# Worked Problems on a Nanobody Interface: An XRE Family Transcriptional Regulator

The target is an XRE family transcriptional regulator from Alphaproteobacteria, and the binder is a nanobody. Residues are numbered sequentially along each chain.

Target sequence: MKLREQVGLNIRNLRNSRGLSQEQLALAADLDRSYISEIELAKNSASIDVLERIADALEVDPKELFNERG

Starting nanobody, the first reference: QVQLQESGGGLVQAGGSLRLSCAASRSTLIIRWENWYRQPPGMQRELVATITRRGRTGYADSVKGRFTISRDRARNTVYLQMNSLKPEDTGVYYCNANALDSGTDYYYDYWGQGTQVTVSS

Predicted complex (target, then binder):
């Protein structure tokens, strides 16, 4: 699995385990919902700064966004 | 069962302020994430403010700089301070909480019944 796909899957799984919609996560991370969707689907590559904002909103260490799922 | 109750809505002139409150009953639920939505007349409900478990906040562009979400953990209450109100802010405001049921690993959505905010020009 490519890194972008792994990161997207990790974000989706972490969001779902917290019962959050994409819109709720996006608002907390100060991002557009469509951008969260693109990141989760690996249609766009997020910068390190964007990933930090997502990790902060999910209340996880940023390294968890890179955890292997498999 | 957790019940959410909004209060503080009403009629206010443009430029005015209101403070909405959302109180939850005591429960074994661990309330992790709280949100304010609004539904303008004839339109879909939209997310306007969010506050995470650790207190990170987020706001819709249409309300940034005017609305502030805050939490009082001791009273299990969330507030929405709404300043510089505009007629476009008119709608029913709903409190929403994402909470973990202590007996499961599932988050559940809890919703209040809504409070009307009407902003006249």
């Amino acid at each position: 699995m490519k890194l972008r796909e792994q990161v997207g899957l990790n974000i989706r799984n972490l969001r779902n385990s917290r019962g959050l919609s994409q819109e709720q996560l996006a608002l907390a991370a100060d991002l557009d919902r469509s951008y969260i969707s693109e990141i989760e689907l690996a249609k766009n590559s997020a910068s390190i700064d964007v990933l930090e904002r997502i990790a902060d909103a999910l209340e996880v260490d940023p390294k968890e966004l890179f955890n292997e799922r498999g | 069962q957790v019940q959410l109750q909004e209060s503080g809505g009403g009629l206010v002139q443009a430029g005015g302020s209101l403070r909405l409150s959302c109180a939850a009953s005591r429960s074994t639920l661990i309330i992790r994430w709280e949100n304010w939505y609004r539904q303008p007349p004839g339109m879909q409900r939209e997310l306007v403010a969010t506050i995470t478990r650790r207190g990170r906040t987020g706001y819709a562009d249409s309300v940034k700089g005017r609305f502030t979400i805050s939490r009082d953990r001791a009273r299990n209450t969330v507030y929405l301070q709404m300043n510089s109100l505009k007629p476009e802010d008119t709608g029913v405001y709903y409190c929403n909480a994402n909470a973990l049921d202590s007996g499961t690993d599932y988050y559940y959505d809890y919703w209040g019944q809504g409070t009307q905010v009407t902003v006249s020009s």

Structures and outcomes alike are computed, not measured, and the predicted effects on binding may be mistaken.

## CDR2 and CDR3 at the target surface

Trial 1. Two neighboring CDR2 residues of the binder change together: T52K and R53N. In the reference, T52 hydrogen-bonds to the target's E59, while R53 forms a salt bridge with E59 and also reaches it through a backbone hydrogen bond. What happens when the positive charge moves from position 53 to position 52?

Prediction: The double mutant is expected to be a much weaker binder, and the reference stands. The model finds no reliable placement for either new residue. One plausible reason is that N53, being neutral, cannot replace the arginine's salt bridge to E59. The pair does not show which mutation costs more.

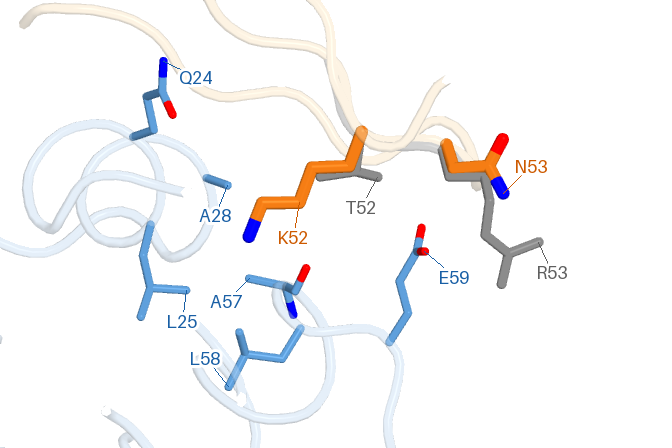
Close-up of T52K and R53N, laid onto the earlier design's pose near target residues Q24, A28, A57 and E59, with old side chains gray, new ones orange and the target's residues blue. The close-ups each come from a single predicted structure, whose polar contacts are dashed; a bond that most other predictions lack is treated as absent in the text.

Trial 2. The mutations are T50K in CDR2 and Y107Q in CDR3. Binder T50 sits against the target's L27 and A28; binder Y107 only grazes the target's S17 and R18. How does the interface take a lysine at 50 and a glutamine at 107?

Prediction: Computed binding goes down sharply, so the reference is unchanged. Neither new side chain settles into a trustworthy position. A long, charged lysine is probably a poor match for the apolar surface of L27 and A28, though the trial cannot separate its effect from that of Y107Q.

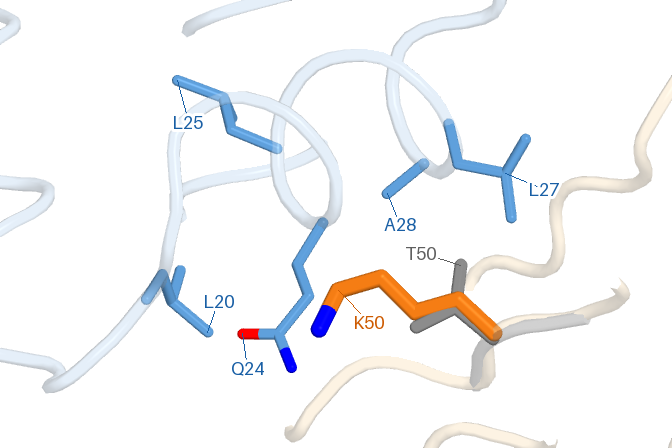
Close-up of T50K, laid onto the earlier design's pose near target residues L20, Q24, L27 and A28.

Trial 3. In CDR3, N98F replaces a small polar side chain with a large aromatic one. The side chain of binder N98 hydrogen-bonds to the backbone of the target's G19. Can a phenylalanine stand in its place?

Prediction: This variant is expected to be a far weaker binder, and the reference is kept. The modelled position of F98 is not dependable. Phenylalanine's side chain cannot hydrogen-bond as asparagine's does, and it is bulkier; either difference could account for the loss.

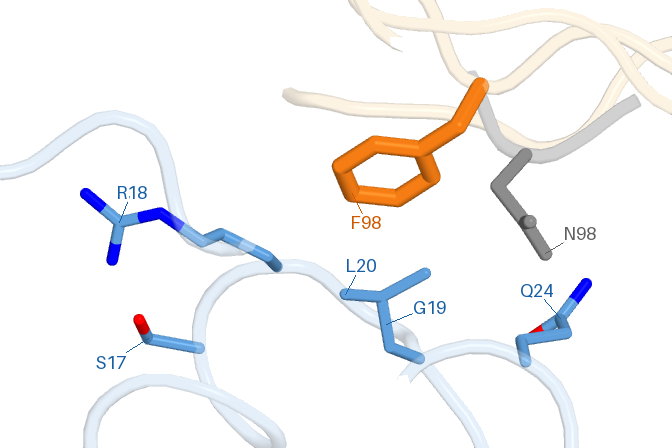
Close-up of N98F near target residues S17, R18, G19, L20 and Q24.

Trial 4. Here Y107G acts alone, removing the whole side chain from the CDR3 residue that lightly touches the target's S17 and R18. How much does that tyrosine contribute?

Prediction: Computed binding is essentially unchanged, and the reference stays. G107 makes no lasting contact with the target. Elsewhere, binder W33 now also rests on the target's Q24, while binder N98 loses its hydrogen bond to the backbone of G19. The tyrosine's contact was slight to begin with, which probably explains why removing it matters little.

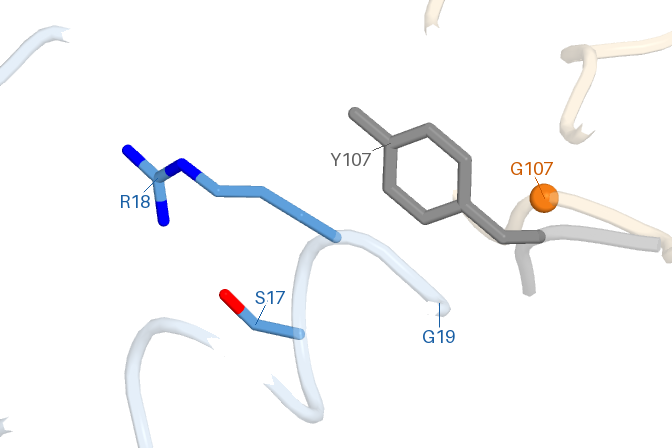
Close-up of Y107G near target residues S17, R18 and G19.

Trial 5. In CDR2, G58W puts the largest natural side chain where there was none. Binder G58 lies just within reach of the target's L27 and A28. Does an aromatic ring fit against these apolar neighbors?

Prediction: The tryptophan variant is expected to be a much weaker binder; the reference does not move. No convincing placement emerges for W58. Its chemistry suits an apolar surface, so the likelier problem is size, at a spot where the glycine already sits close to the target.

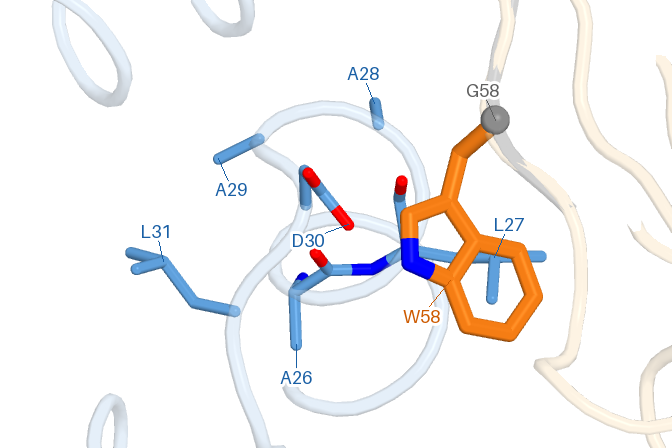
Close-up of G58W, laid onto the earlier design's pose near target residues L27, A28 and D30.

## CDR1 position 33 and CDR2 position 56

Trial 6. The mutations are W33I in CDR1 and Y106E in CDR3. Binder W33 covers the target's L20, A28 and A57, whereas binder Y106 has no lasting contact with the target. Can a smaller apolar residue serve at 33 while a negative charge enters at 106?

Prediction: Computed binding goes down, and the reference remains in place. The model is unsure where both new residues sit. Isoleucine is still apolar but offers less surface than tryptophan, which may be part of the cost; the share due to Y106E is unknown.

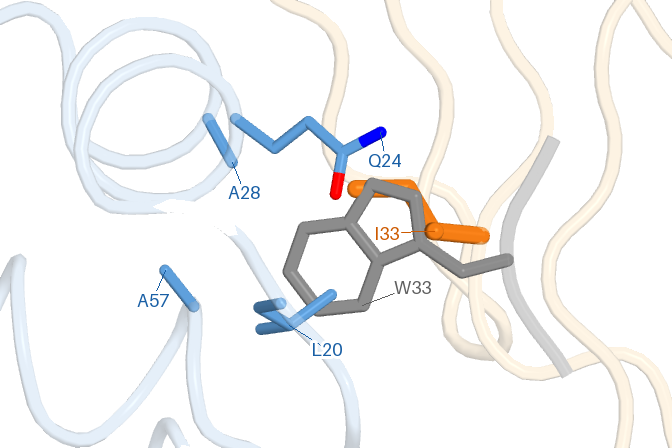
Close-up of W33I near target residues L20, Q24, A28 and A57.

Trial 7. R56K swaps one positively charged CDR2 residue for another. Binder R56 makes a salt bridge with the target's D56, lies against D56 and A57, and hydrogen-bonds through its side chain to the backbone of A28. Is the charge enough?

Prediction: The lysine variant is expected to bind about as well as the reference, which is retained. K56 keeps the salt bridge and the contacts with D56 and A57 but not the hydrogen bond to A28. Around it, binder R32 gains contacts with the target's S17 and R18, while W33, Y37 and T50 each lose one. The preserved charge pairing probably explains much of the tolerance.

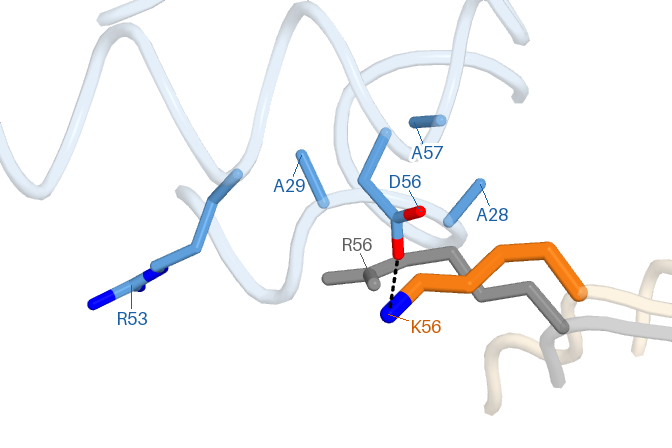
Close-up of R56K near target residues A28, R53, D56 and A57.

Trial 8. R56K returns, now joined by Y107T in CDR3. The old contacts are those already described: R56 with the target's A28, D56 and A57, and Y107 lightly with S17 and R18. Does a small polar residue at 107 shift the balance?

Prediction: No real change in computed binding is seen, and the reference holds. K56 again keeps its salt bridge with D56. T107 hydrogen-bonds to the backbone of S17 and rests on R18, contacts that look better than the tyrosine's yet bring no predicted gain. The contacts alone do not explain why.

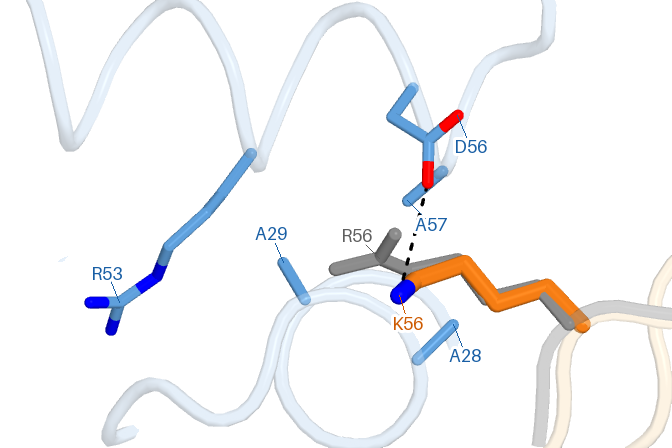
Close-up of R56K, from the variant that also carries Y107T, near target residues A28, R53, D56 and A57.

Trial 9. The mutations are W33M in CDR1 and D105G in CDR3. Binder W33 still covers the target's L20, A28 and A57; binder D105 has no lasting contact. What does a slimmer, flexible apolar side chain do at 33?

Prediction: The double mutant is expected to be a stronger binder and becomes the new reference. M33 sits against L20 and Q24, giving up A28 and A57, and binder N98 now also rests on L20. Methionine may suit this apolar spot with less bulk, but D105G came along and could share the credit.

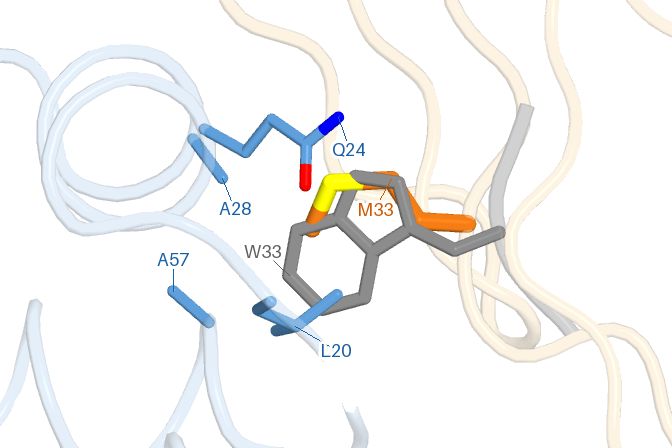
Close-up of W33M near target residues L20, Q24, A28 and A57.

## The CDR2 loop and the end of CDR3

Trial 10. G55K adds a long, positively charged side chain to CDR2. Binder G55 barely meets the target's E59, a negatively charged residue. Does the opposite charge help?

Prediction: Computed binding drops steeply, and the reference from trial 9 stays. K55 has no reliable modelled position, so no salt bridge to E59 can be claimed. The contacts do not reveal the cause; glycine's lack of a side chain may matter here.

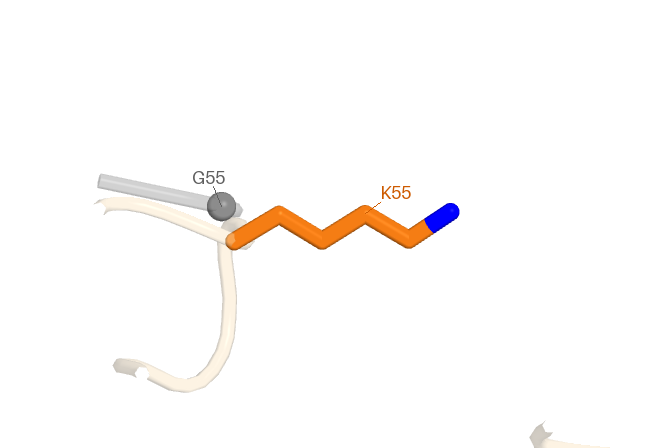
Close-up of G55K, with no target residue close enough to be drawn.

Trial 11. T52D places a negative charge in CDR2, where the binder's threonine hydrogen-bonds to the target's E59. How does aspartate fare beside glutamate?

Prediction: The aspartate variant is expected to be a far weaker binder, leaving the reference as it was. D52 cannot be placed with confidence. Repulsion between two negative charges is the simplest likely reason.

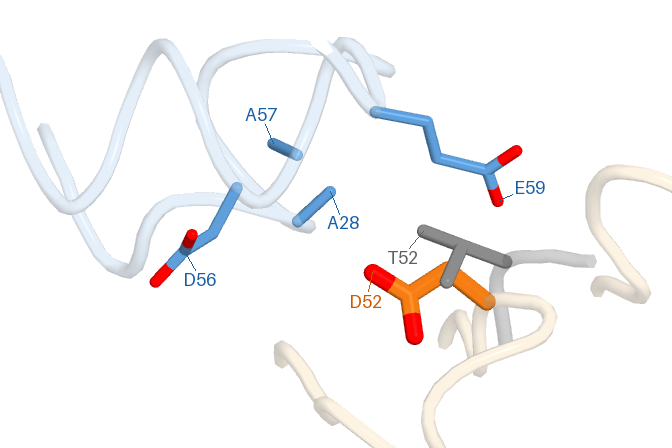
Close-up of T52D near target residues A28, D56, A57 and E59.

Trial 12. G58E revisits the CDR2 glycine, which in this reference just touches the target's L27. What does a charged side chain do there?

Prediction: A large fall in computed binding follows, and the reference is not replaced. The pose of E58 is unreliable. As with tryptophan at this position, added bulk is a plausible cause, and a charge beside apolar L27 may add to it.

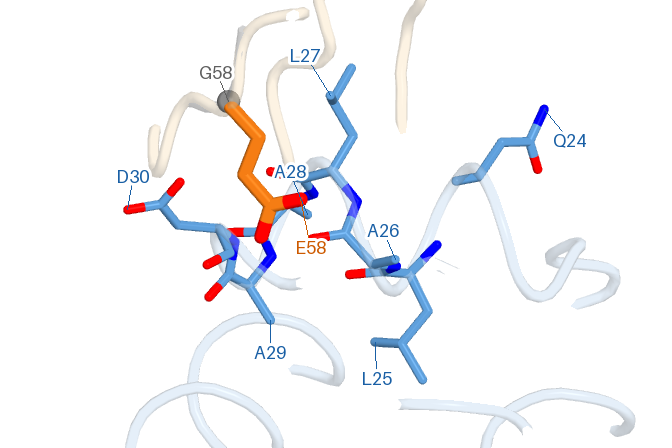
Close-up of G58E, laid onto the earlier design's pose near target residues Q24, L27, A28 and D30.

Trial 13. Near the end of CDR3, D109E keeps the negative charge but lengthens the side chain. Binder D109 lightly touches the target's G19. Does the extra length matter?

Prediction: This variant is expected to be a much stronger binder and is the new reference. E109 now brushes the target's Q24 instead of G19. The added length plausibly allows that shift, but so slight a contact does not explain so large a predicted gain.

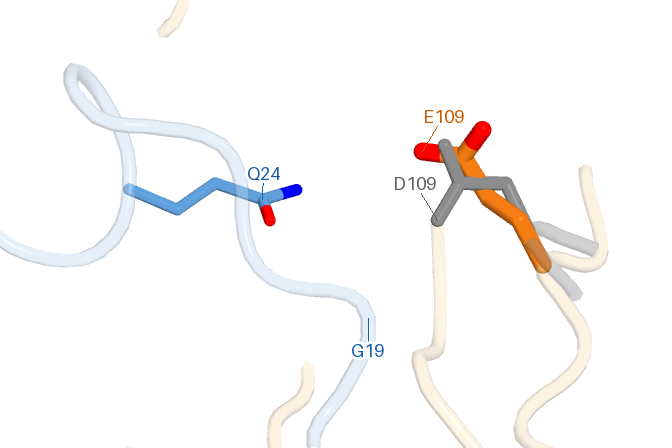
Close-up of D109E near target residues G19 and Q24.

## CDR1, CDR3 and the L27 side

Trial 14. Two CDR3 mutations come together: N98A and Y107W. In the current reference, binder N98 hydrogen-bonds to the backbone of the target's G19 and rests on L20, while Y107 lies against S17, R18 and G19. Can a larger ring at 107 offset a trimmed residue at 98?

Prediction: Computed binding goes down, and the reference stays. A98 only skims R18, G19 and L20. W107 keeps its predecessor's contacts and adds a hydrogen bond to the backbone of S17, but binder R32 loses its salt bridge with the target's E59. Losing asparagine's polar group is one likely cost.

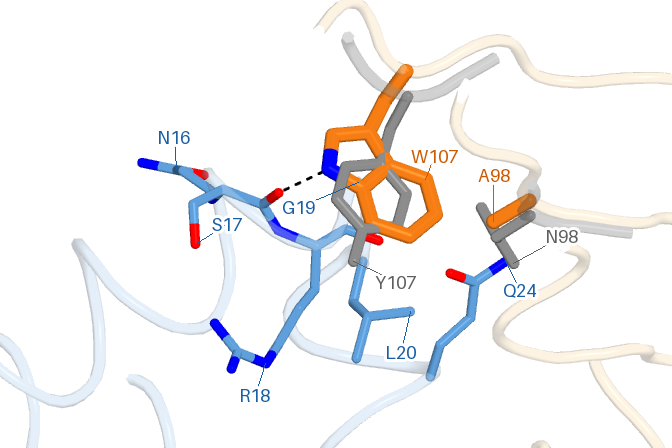
Close-up of N98A and Y107W near target residues S17, R18, G19, L20 and Q24.

Trial 15. The mutations are M33F in CDR1 and Y107M in CDR3. Binder M33 rests on the target's L20 and Q24, and Y107 on S17, R18 and G19. What if the aromatic and the methionine trade places?

Prediction: The swap is expected to give a much weaker binder, so the reference is kept. F33 holds L20 but lets go of Q24; M107 holds R18 and G19 but lets go of S17. These lost contacts may contribute, though they look modest beside the size of the drop.

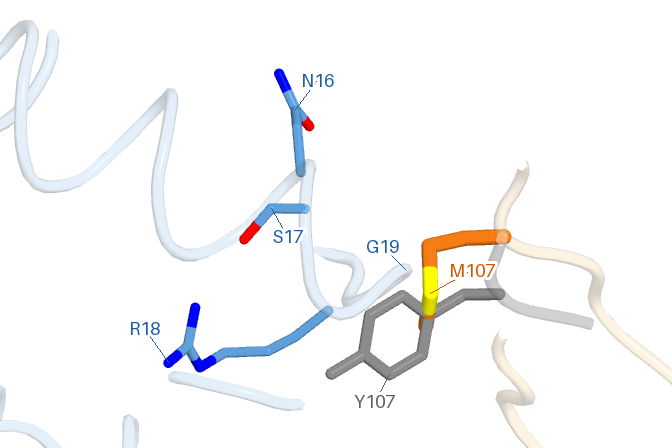
Close-up of Y107M near target residues N16, S17, R18 and G19.

Trial 16. M33T and T50G shorten two side chains at once. Binder M33 covers the target's L20 and Q24, and binder T50 covers L27 and A28. How much trimming can this surface take?

Prediction: Computed binding falls heavily, and the reference holds its place. Neither residue is confidently positioned. Both mutations remove side-chain surface that faced the target, a probable reason for the loss, but their separate costs are unknown.

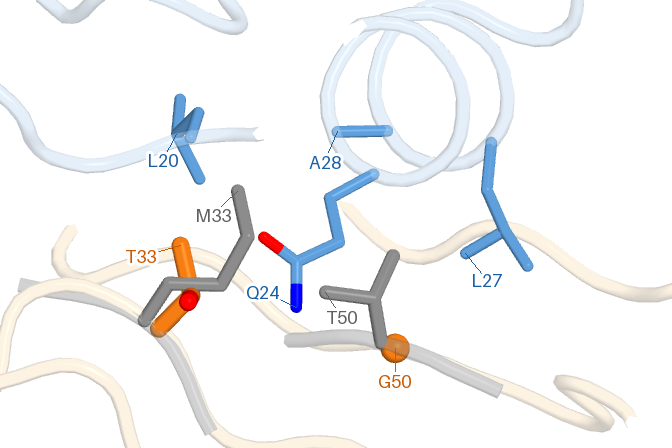
Close-up of M33T and T50G near target residues L20, Q24, L27 and A28.

Trial 17. N35D, in CDR1, changes a neutral side chain into a negatively charged one of similar size. Binder N35 lies against the target's Q24. Is aspartate an equal partner for glutamine?

Prediction: The aspartate variant is expected to be a far weaker binder, and the reference survives. D35 does hydrogen-bond to Q24, but binder N96 loses its own hydrogen bond to Q24, and Y107 loses its contact with G19. The new charge probably disturbs a neighborhood suited to neutral polar groups.

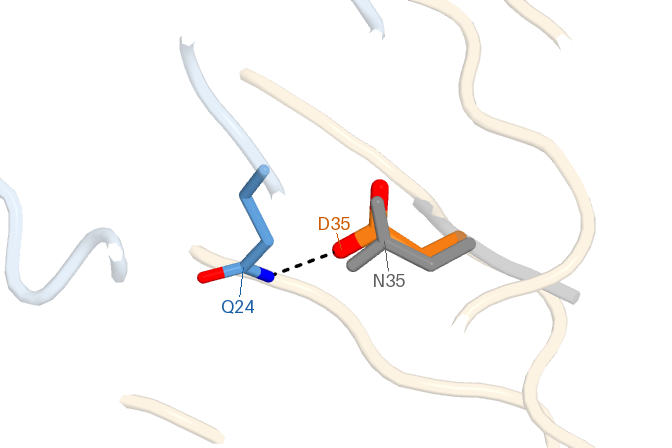
Close-up of N35D near target residue Q24.

Trial 18. The mutations are R32V in CDR1 and Y107G in CDR3. Binder R32 forms a salt bridge with the target's E59 but also lies near R18, a like charge. Binder Y107 rests on S17, R18 and G19. What follows when both side chains shrink?

Prediction: The pair is expected to be a stronger binder and becomes the new reference. V32 rests on R18, and G107 pairs with S17, backbone to backbone. Binder T52 gains contact with E59, N98 with G19, and E109 hydrogen-bonds to Q24. Relief of the repulsion between R32 and R18 may help, but the two mutations cannot be credited separately.

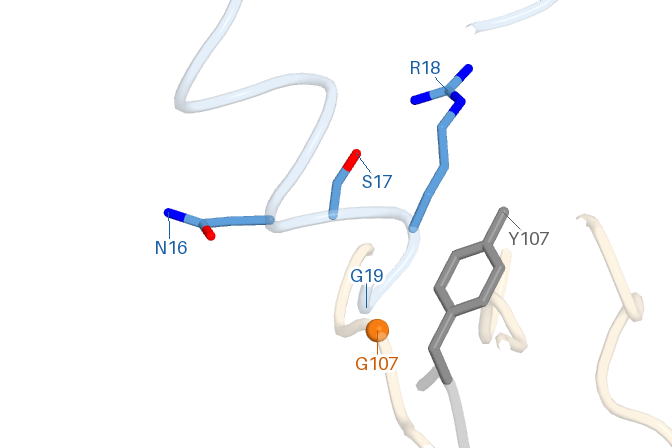
Close-up of Y107G near target residues N16, S17, R18 and G19.

Trial 19. G58P gives the CDR2 glycine a compact, rigid, apolar replacement. Binder G58 barely reaches the target's L27. Is this a gentler way to fill the position?

Prediction: Computed binding goes down, and the reference from trial 18 stands. P58 does rest on L27 and A28, but binder T50 loses both of those contacts and M33 loses Q24. The proline seems to displace its neighbors rather than add to them.

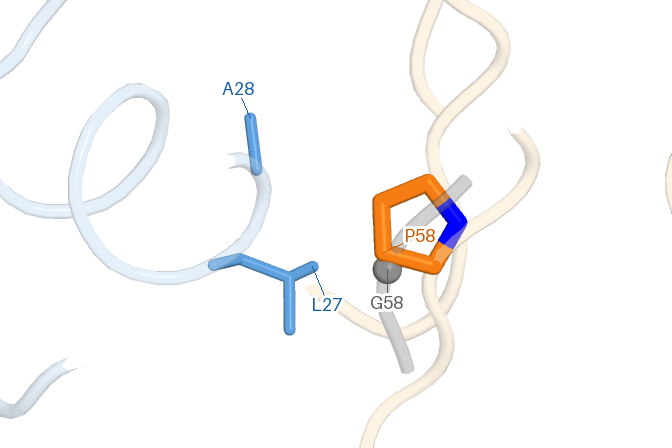
Close-up of G58P near target residues L27 and A28.

## The final design

The overall best is the variant from trial 18. It differs from the start by R32V, W33M, D105G, Y107G and D109E, and is predicted to bind far more strongly.

Final nanobody: QVQLQESGGGLVQAGGSLRLSCAASRSTLIIVMENWYRQPPGMQRELVATITRRGRTGYADSVKGRFTISRDRARNTVYLQMNSLKPEDTGVYYCNANALDSGTGYGYEYWGQGTQVTVSS

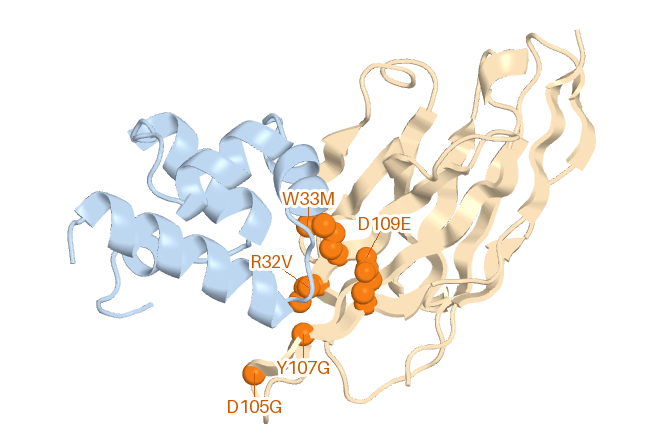
The whole final complex, with the target pale blue, the binder pale orange and the side chains that differ from the start shown as orange spheres.

## What this target wants from a binder

The predictions favor a neutral polar cluster around the target's Q24 and G19. Binder N35 should stay neutral, since aspartate fails there even with a hydrogen bond. N98 should keep its side chain: phenylalanine fails alone, and alanine does poorly alongside Y107W. E109 is favored over aspartate, although the contacts do not fully say why.

Position 33 faces L20 and Q24 and favors methionine. Isoleucine, phenylalanine and threonine all lose, but each came with a second mutation, as did methionine itself.

Toward L27 and A28, the predictions favor keeping T50, though both replacements were tested in pairs. G58 should remain glycine: tryptophan, glutamate and proline all lose on their own. G55 also tolerates no lysine.

At the acidic residues, position 56 needs a positive charge for D56, and arginine or lysine will do. T52 suits E59, where aspartate is strongly disfavored.

Position 107 is more forgiving. Glycine is neutral alone and part of a winning pair, so a large side chain is not required. Avoid bulk at the tight glycines, negative charge near E59, and any trade that gains one contact by loosening its neighbors.